# Shaping a nanobody against a DUF1871 domain-containing protein

The nanobody in this example covers a patch of loops and adjoining helices on a DUF1871 domain-containing protein from Cerasibacillus. The surface mixes leucine and aromatic side chains with acidic residues and exposed backbone.

Target sequence: MINKIATDIVKRHIDRWDPFDLLYLGAPDDEYDTEVEMIVKEFSRIQNENDLAEIIQDTFNKMFGTEQFTNEKCQPIALLIWQDILKAKK

Starting nanobody: EVQLQESGGGLVQAGGSLRLSCAASGSISSVNLVGWYRQAPGKQREVVAVIRSDGRAYYVDSVKGRFTISRDNAKNTVYLQMNSLKPEDTAVYYCNVFPIRGSGDGEWGKGTLVTVSS

Co-folded model of the target and the binder:
Amino acid sequence: MINKIATDIVKRHIDRWDPFDLLYLGAPDDEYDTEVEMIVKEFSRIQNENDLAEIIQDTFNKMFGTEQFTNEKCQPIALLIWQDILKAKK
Amino acid sequence: EVQLQESGGGLVQAGGSLRLSCAASGSISSVNLVGWYRQAPGKQREVVAVIRSDGRAYYVDSVKGRFTISRDNAKNTVYLQMNSLKPEDTAVYYCNVFPIRGSGDGEWGKGTLVTVSS
Repeated sequence: MINKIATDIVKRHIDRWDPFDLLYLGAPDDEYDTEVEMIVKEFSRIQNENDLAEIIQDTFNKMFGTEQFTNEKCQPIALLIWQDILKAKK
Repeated sequence: EVQLQESGGGLVQAGGSLRLSCAASGSISSVNLVGWYRQAPGKQREVVAVIRSDGRAYYVDSVKGRFTISRDNAKNTVYLQMNSLKPEDTAVYYCNVFPIRGSGDGEWGKGTLVTVSS
């Protein structure tokens, strides 16, 4: 139950973020789903949006073979995701 | 650190063709994404085409069917074949590795100018 809610929230934000314009250019809508799953697997270890930004950074750098993602660049999307996660908890 | 150099631009009549090259100073065989981008005067840089390491390519709608992106990992080079050129294709064209939307101008080369006259 909670993993599905977290997956839906993370997927919605990651797909809208689309950092490489892949979805904008017509890639399938499951393009980032592996990254979403990797992020959600780490949720039990996330206490704040900074932790989430690190996980997003590490996930995308690893999966795309780059070091261009930084905590600073991932902070805005992490904040949006984390705010929705907190709203879903009651 | 991989450095990229664009070439192949020039002046061409509408309906003509050009082939742009993006030569890398290092190996790109492990690079998952390479893209071509363009910036027209007074406009923001926009994505034109992206090619993945497995050869899958994606194009902005305005160039589909006219432009082809390709890569030659043995030569560390990415190409953009531009056919049926239109005046609206006039821009400075850039290539880049793993460009993140909104990442700034510090990681872009000089580009290569394409001018399409009517």

Every structure and every effect on binding described here comes from computation, not from measurement. Residues are numbered sequentially along each chain, without an antibody numbering scheme.

All three binding loops reach the target. In CDR1, L33 rests on target F20, L22 and F64. In CDR2, Y58 covers target L22, L25, G26 and A27, while R52 pairs with target E31. In CDR3, R101 forms a salt bridge with target D21. Each candidate is compared with the parent sequence, the best design so far.

## 1. Y59H/S103E/E107D

Binder Y59 in CDR2 grazes target L25, while S103 and E107 in CDR3 graze target K73 and Q68, respectively. The candidate is predicted to perform on par with the parent sequence, which is retained. E103 forms a salt bridge with target K73, but packing on target Y24 and T66 is lost, so gains and losses may cancel.

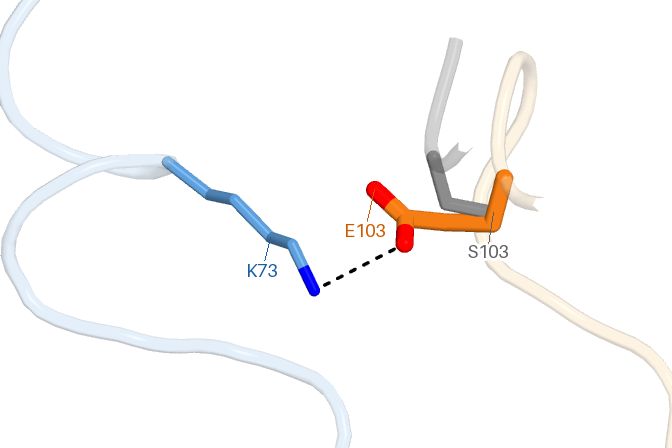
S103E beside target K73, with the old side chain gray, the new one orange and the target residue blue. Here and below, any dashes link polar atoms that lie close in one sampled model; the description keeps to bonds found in a majority of the models.

## 2. S30G

Binder S30, in CDR1, has no stable contact with the target. The computed result is parity, and the substitution is dropped. G30 only brushes target F64 and G65, apparently too lightly to matter.

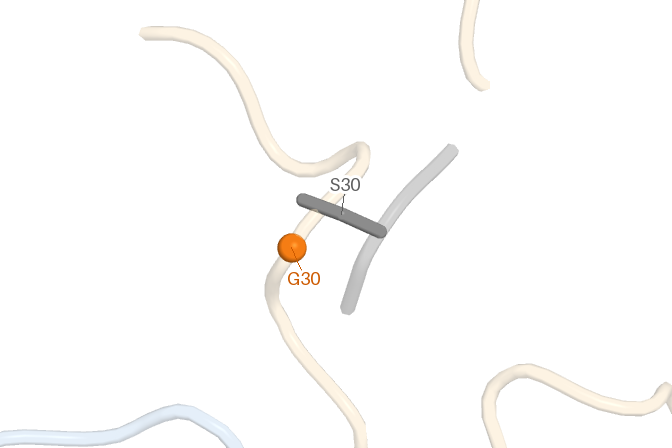
S30G, with no target residue near enough to draw.

## 3. F98N

Binder F98, in CDR3, lies against target F64, G65 and T66. F98N is a predicted gain for binding and enters the parent sequence. N98 keeps only the contact with T66, while binder I100 now reaches target F20. Removing the bulky ring may let the loop settle more favorably.

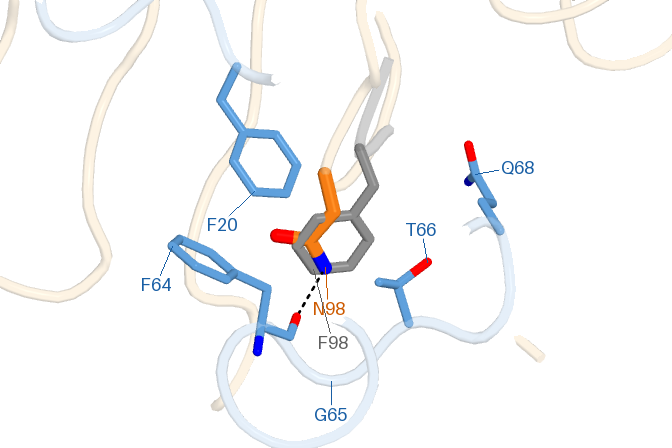
F98N with target F20, F64, G65, T66 and Q68.

## 4. S29G

Binder S29, in CDR1, does not engage the target. Under S29G, the interface is expected to be neither stronger nor weaker, so the parent sequence stands. Glycine makes no lasting contact either. Elsewhere, binder R56 pairs with target E31 and binder I100 leaves target F20, perhaps an even trade.

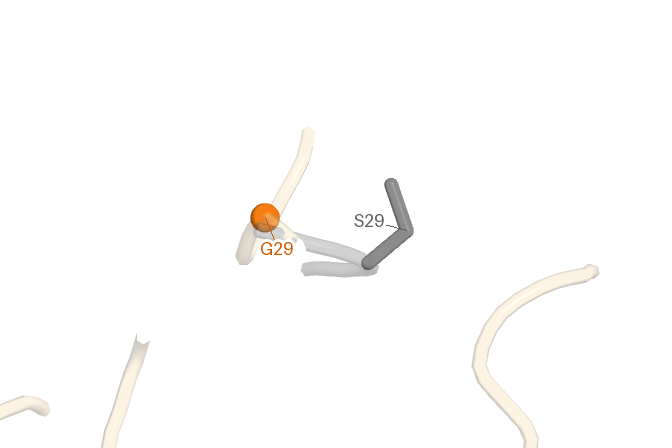
S29G, with the old binder laid onto the new pose and no target residue close enough to show.

## 5. V50W/R52H/S103Q

In CDR2, binder V50 touches target L25 and R52 pairs with target E31; in CDR3, S103 skims target Q68. Swapped into the parent sequence, these substitutions severely impair predicted binding and are discarded. The candidate cannot be placed reliably on the target, so its contacts cannot apportion the blame.

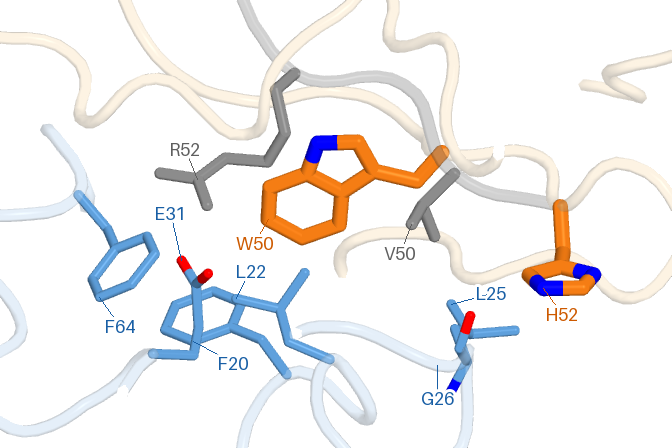
V50W and R52H with target F20, L22, L25, G26, E31 and F64.

## 6. V50R

Here binder V50, which sits against target L25, changes alone. Modelled binding deteriorates sharply, and valine stays. Again no dependable binding arrangement emerges. Arginine, like the tryptophan before it, is much larger than valine, which suggests that this nonpolar site has little spare room.

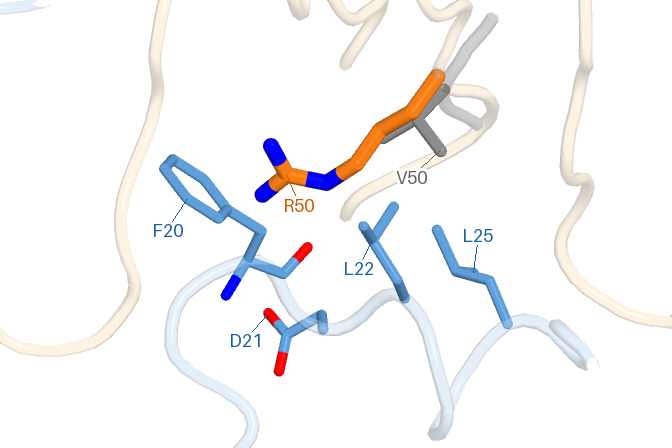
V50R with target F20, D21, L22 and L25.

## 7. Y58K

The ring of binder Y58 spreads over target L22 and the stretch from L25 to P28. The candidate is predicted to perform far worse than the parent sequence and is set aside. Its position on the target is uncertain. A flexible, charged lysine is probably a poor replacement for a flat ring on this largely nonpolar surface.

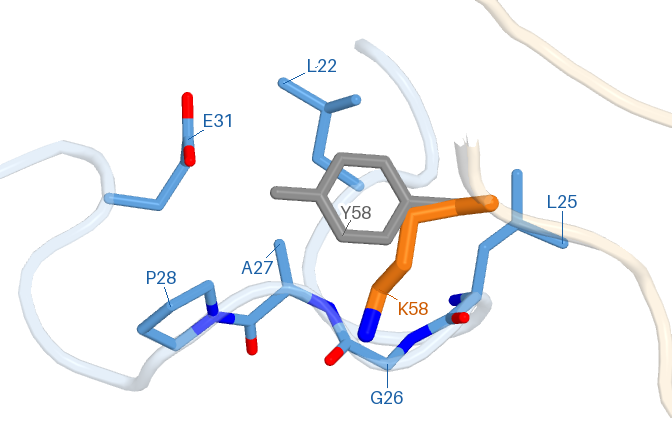
Y58K laid onto the earlier design's pose, with target L22, L25 to P28, and E31.

## 8. V31R

Binder V31, in CDR1, makes no sustained contact. The computed result is a gain in binding, and V31R is carried forward. R31 hydrogen-bonds to the backbone of target K62 and lies along M63, F64 and G65. Its neighbor, binder N32, gains hydrogen bonds to the backbone of target F64 and G65. Arginine's length and hydrogen-bond donors likely let it engage backbone that valine cannot reach.

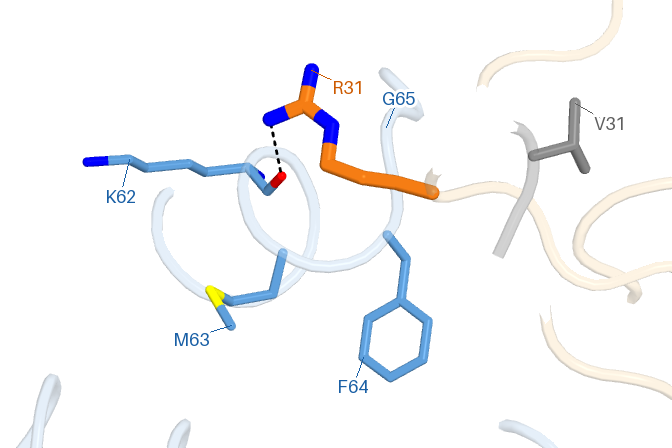
V31R with target K62, M63, F64 and G65.

## 9. Y58F/Y59F/N98E

Binder Y58 covers target L22 and L25 to P28, and Y59 grazes target L25. Binder N98 touches target T66 and by now hydrogen-bonds to the backbone of target F64. The combination is a predicted loss for binding and is not kept.

F58 loses target G26. E98 picks up target F20 and Q68 but gives up the bond to F64, and binder R31 loses its bond to target K62. Glutamate lacks asparagine's side-chain hydrogen-bond donor, which may contribute, although no substitution is tested alone.

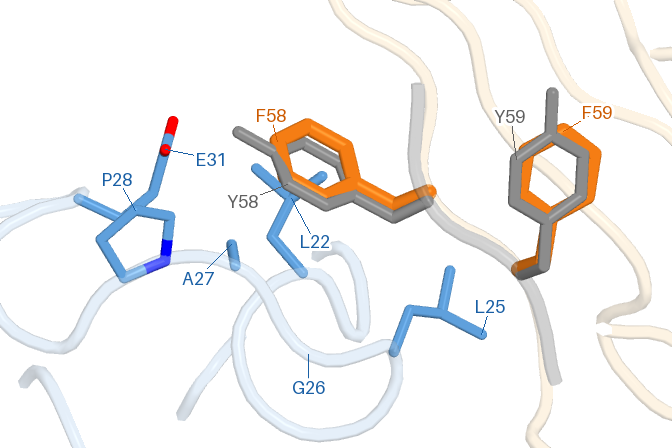
Y58F and Y59F with target L22, L25 to P28, and E31.

## 10. Y58D

Binder Y58, still spanning target L22 and L25 to P28, becomes aspartate. The interface is expected to become much weaker, so tyrosine remains. D58 reaches only target L25 and A27. Since both charges fare badly here, the likely requirement is a broad, uncharged surface.

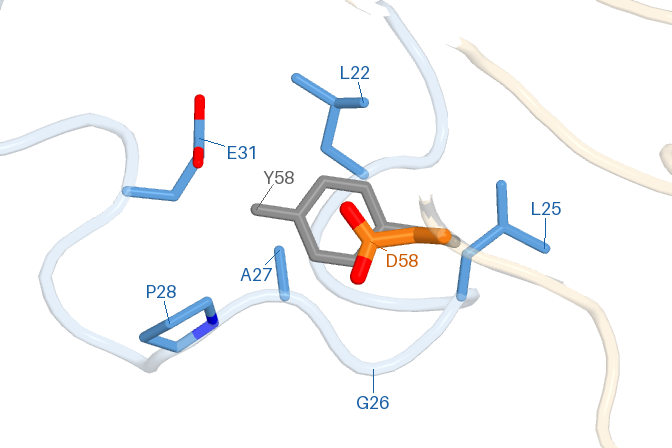
Y58D with target L22, L25 to P28, and E31.

## 11. L33F

Binder L33, in CDR1, now contacts target F20 and F64. The substitution boosts predicted binding and joins the parent sequence. F33 rests on target F20 and L22, binder V60 meets target Y24, and the backbone of binder I100 bonds to target Q68. Some packing is lost elsewhere, but the larger ring plausibly fills this hydrophobic patch better.

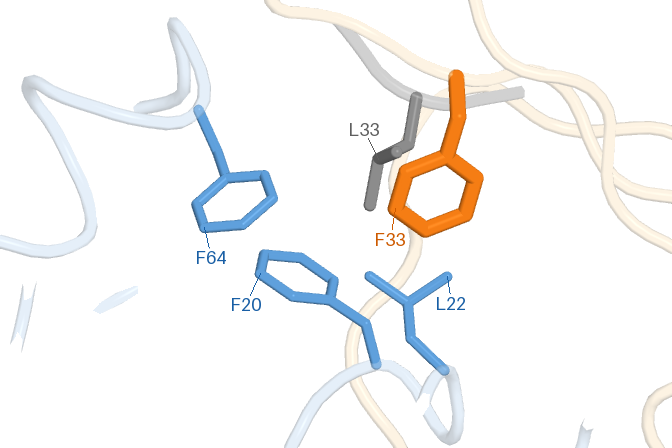
L33F with target F20, L22 and F64.

## 12. S30G

Binder S30 still has no stable contact, but it now neighbors R31. Modelled binding deteriorates, and serine is retained. G30 stays clear of the target, while binder R31 loses its hold on target K62 and F64. The same substitution is neutral in candidate 2, so glycine's flexibility may become costly only once the adjacent residue has contacts to maintain.

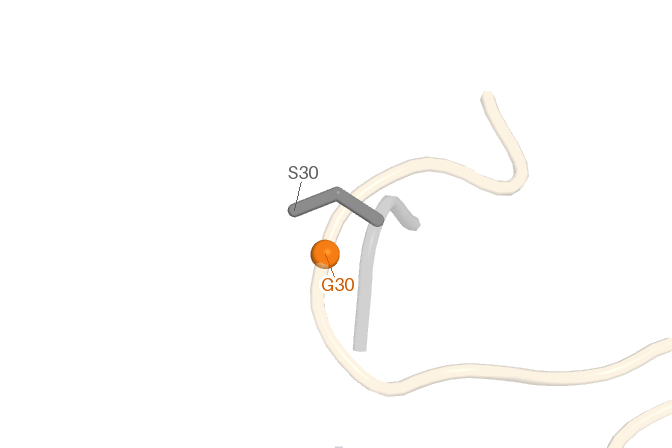
S30G, with no target residue within drawing range.

## 13. S29G/S30G/Y59G

Binder S29 and S30 lack lasting contacts, and Y59 only skims target L25. The candidate is predicted to perform worse than the parent sequence and is dropped. The glycines add no contacts. Binder R31 trades target K62 for salt bridges with target E31 and E35, and binder N32 loses its bond to target F64. A loosened CDR1 would fit both this result and that of S30G alone.

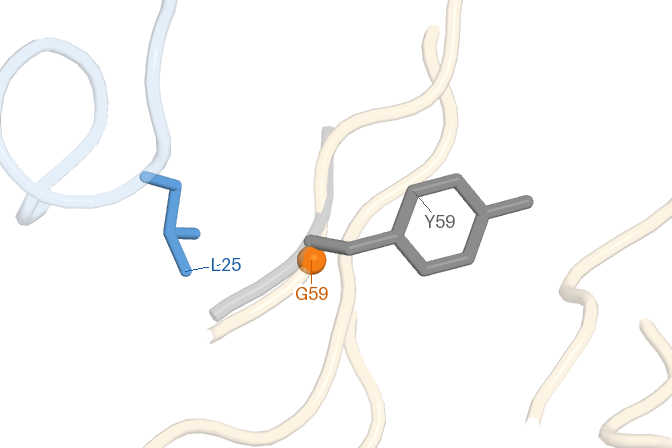
Y59G beside target L25.

## 14. R52H

Binder R52 forms a salt bridge with target E31. The computed result is a large loss of binding, and the parent sequence stands. H52 finds no stable partner, and binder F33 comes away from target F20. Histidine, shorter and mostly uncharged, seems to surrender the salt bridge without supplying a replacement.

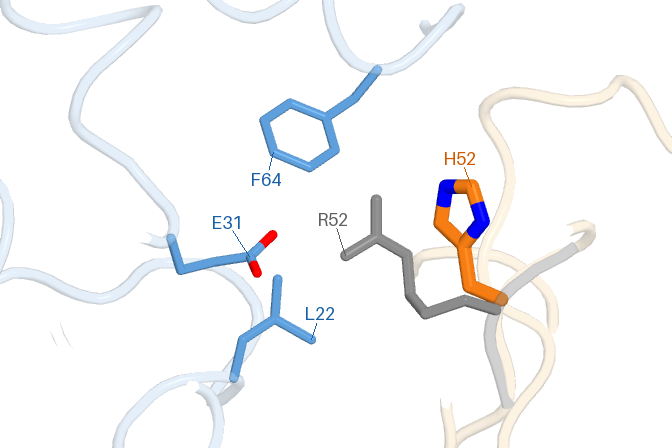
R52H with target L22, E31 and F64.

## 15. P99W

Binder P99, in CDR3, lightly touches target P19, F20 and Q68. P99W is a large predicted loss and is discarded. W99 makes the same faint contacts, and the backbone bond to target Q68 shifts from binder I100 to V97. The contacts do not explain so large an effect; proline may hold the loop in shape.

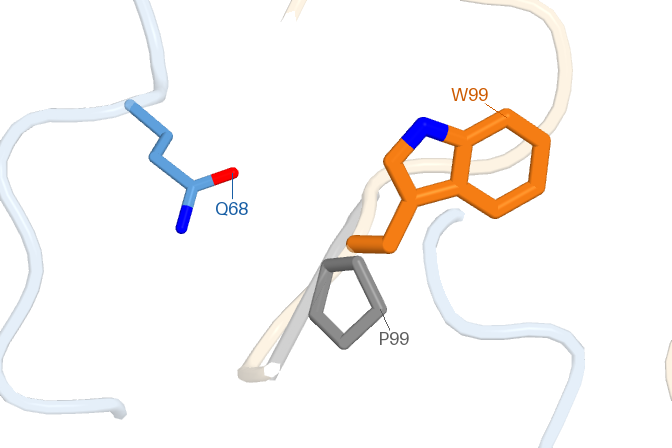
P99W beside target Q68.

## 16. I100F

Binder I100 nestles among target F20, Q68, F69 and K73. Under I100F, the interface is expected to weaken, so isoleucine stays. F100 keeps the backbone bond to target Q68 and adds target W17 and P19, but loses F20. The branched side chain may simply fit better than the wider ring.

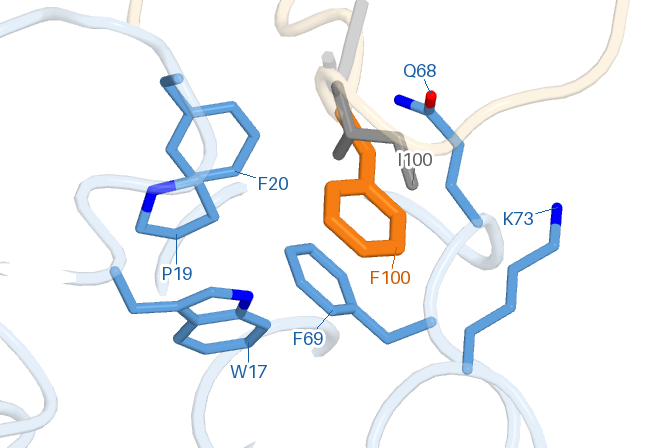
I100F with target W17, P19, F20, Q68, F69 and K73.

## 17. S29G/R52F/Y59G

Binder S29 has no stable contact, R52 pairs with target E31, and Y59 grazes target L25. Together, the substitutions boost predicted binding, and all are kept. F52 lies against target L22, while binder R56 takes over the salt bridge to target E31. Unlike R52H, this candidate appears to add nonpolar packing while preserving the charge pairing, though no single substitution can be credited.

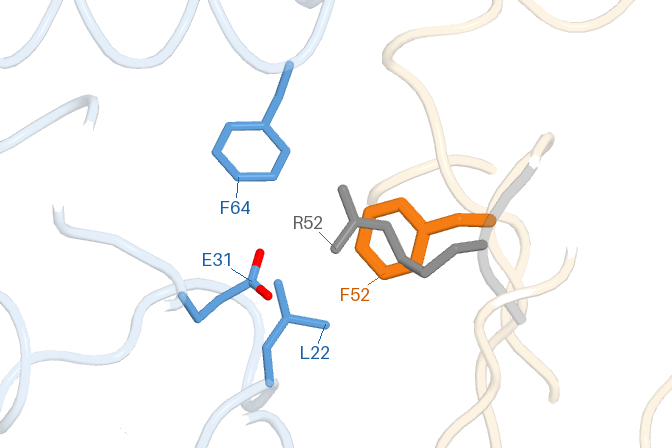
R52F with target L22, E31 and F64.

## What the target asks of a binder

Candidate 17 is the best design overall. It carries S29G/V31R/L33F/R52F/Y59G/F98N and is predicted to bind far better than the starting nanobody, with a confidently modelled interface.

Final sequence: EVQLQESGGGLVQAGGSLRLSCAASGSIGSRNFVGWYRQAPGKQREVVAVIFSDGRAYGVDSVKGRFTISRDNAKNTVYLQMNSLKPEDTAVYYCNVNPIRGSGDGEWGKGTLVTVSS

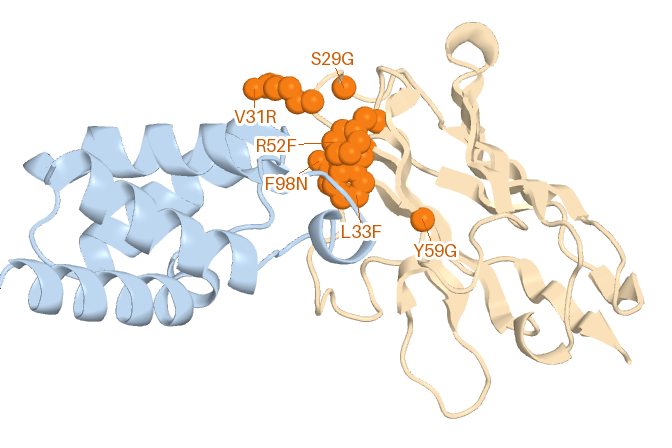
The final complex, with the target pale blue, the binder pale orange and side chains that differ from the start as orange spheres.

The predictions favor nonpolar cover for the target surface from F20 to P28: aromatic rings at binder positions 33 and 58, a small valine at 50, and phenylalanine at 52 when R56 pairs with target E31. Framework V47 and V60 extend this cover over target Y24.

They also favor hydrogen bonds to exposed target backbone. Binder R31, N32 and N98 engage the stretch from target K62 to G65. Binder R101, never varied, holds the backbone of target W17 to P19 and pairs with target D21, while a branched I100 sits against target F20, Q68, F69 and K73.

The predictions argue against bulk at binder position 50, charge at 58, histidine at 52 and phenylalanine at 98 or 100. They also favor keeping P99 and, once R31 is present, S30. Both make little or no contact with the target, yet they may position the residues that do.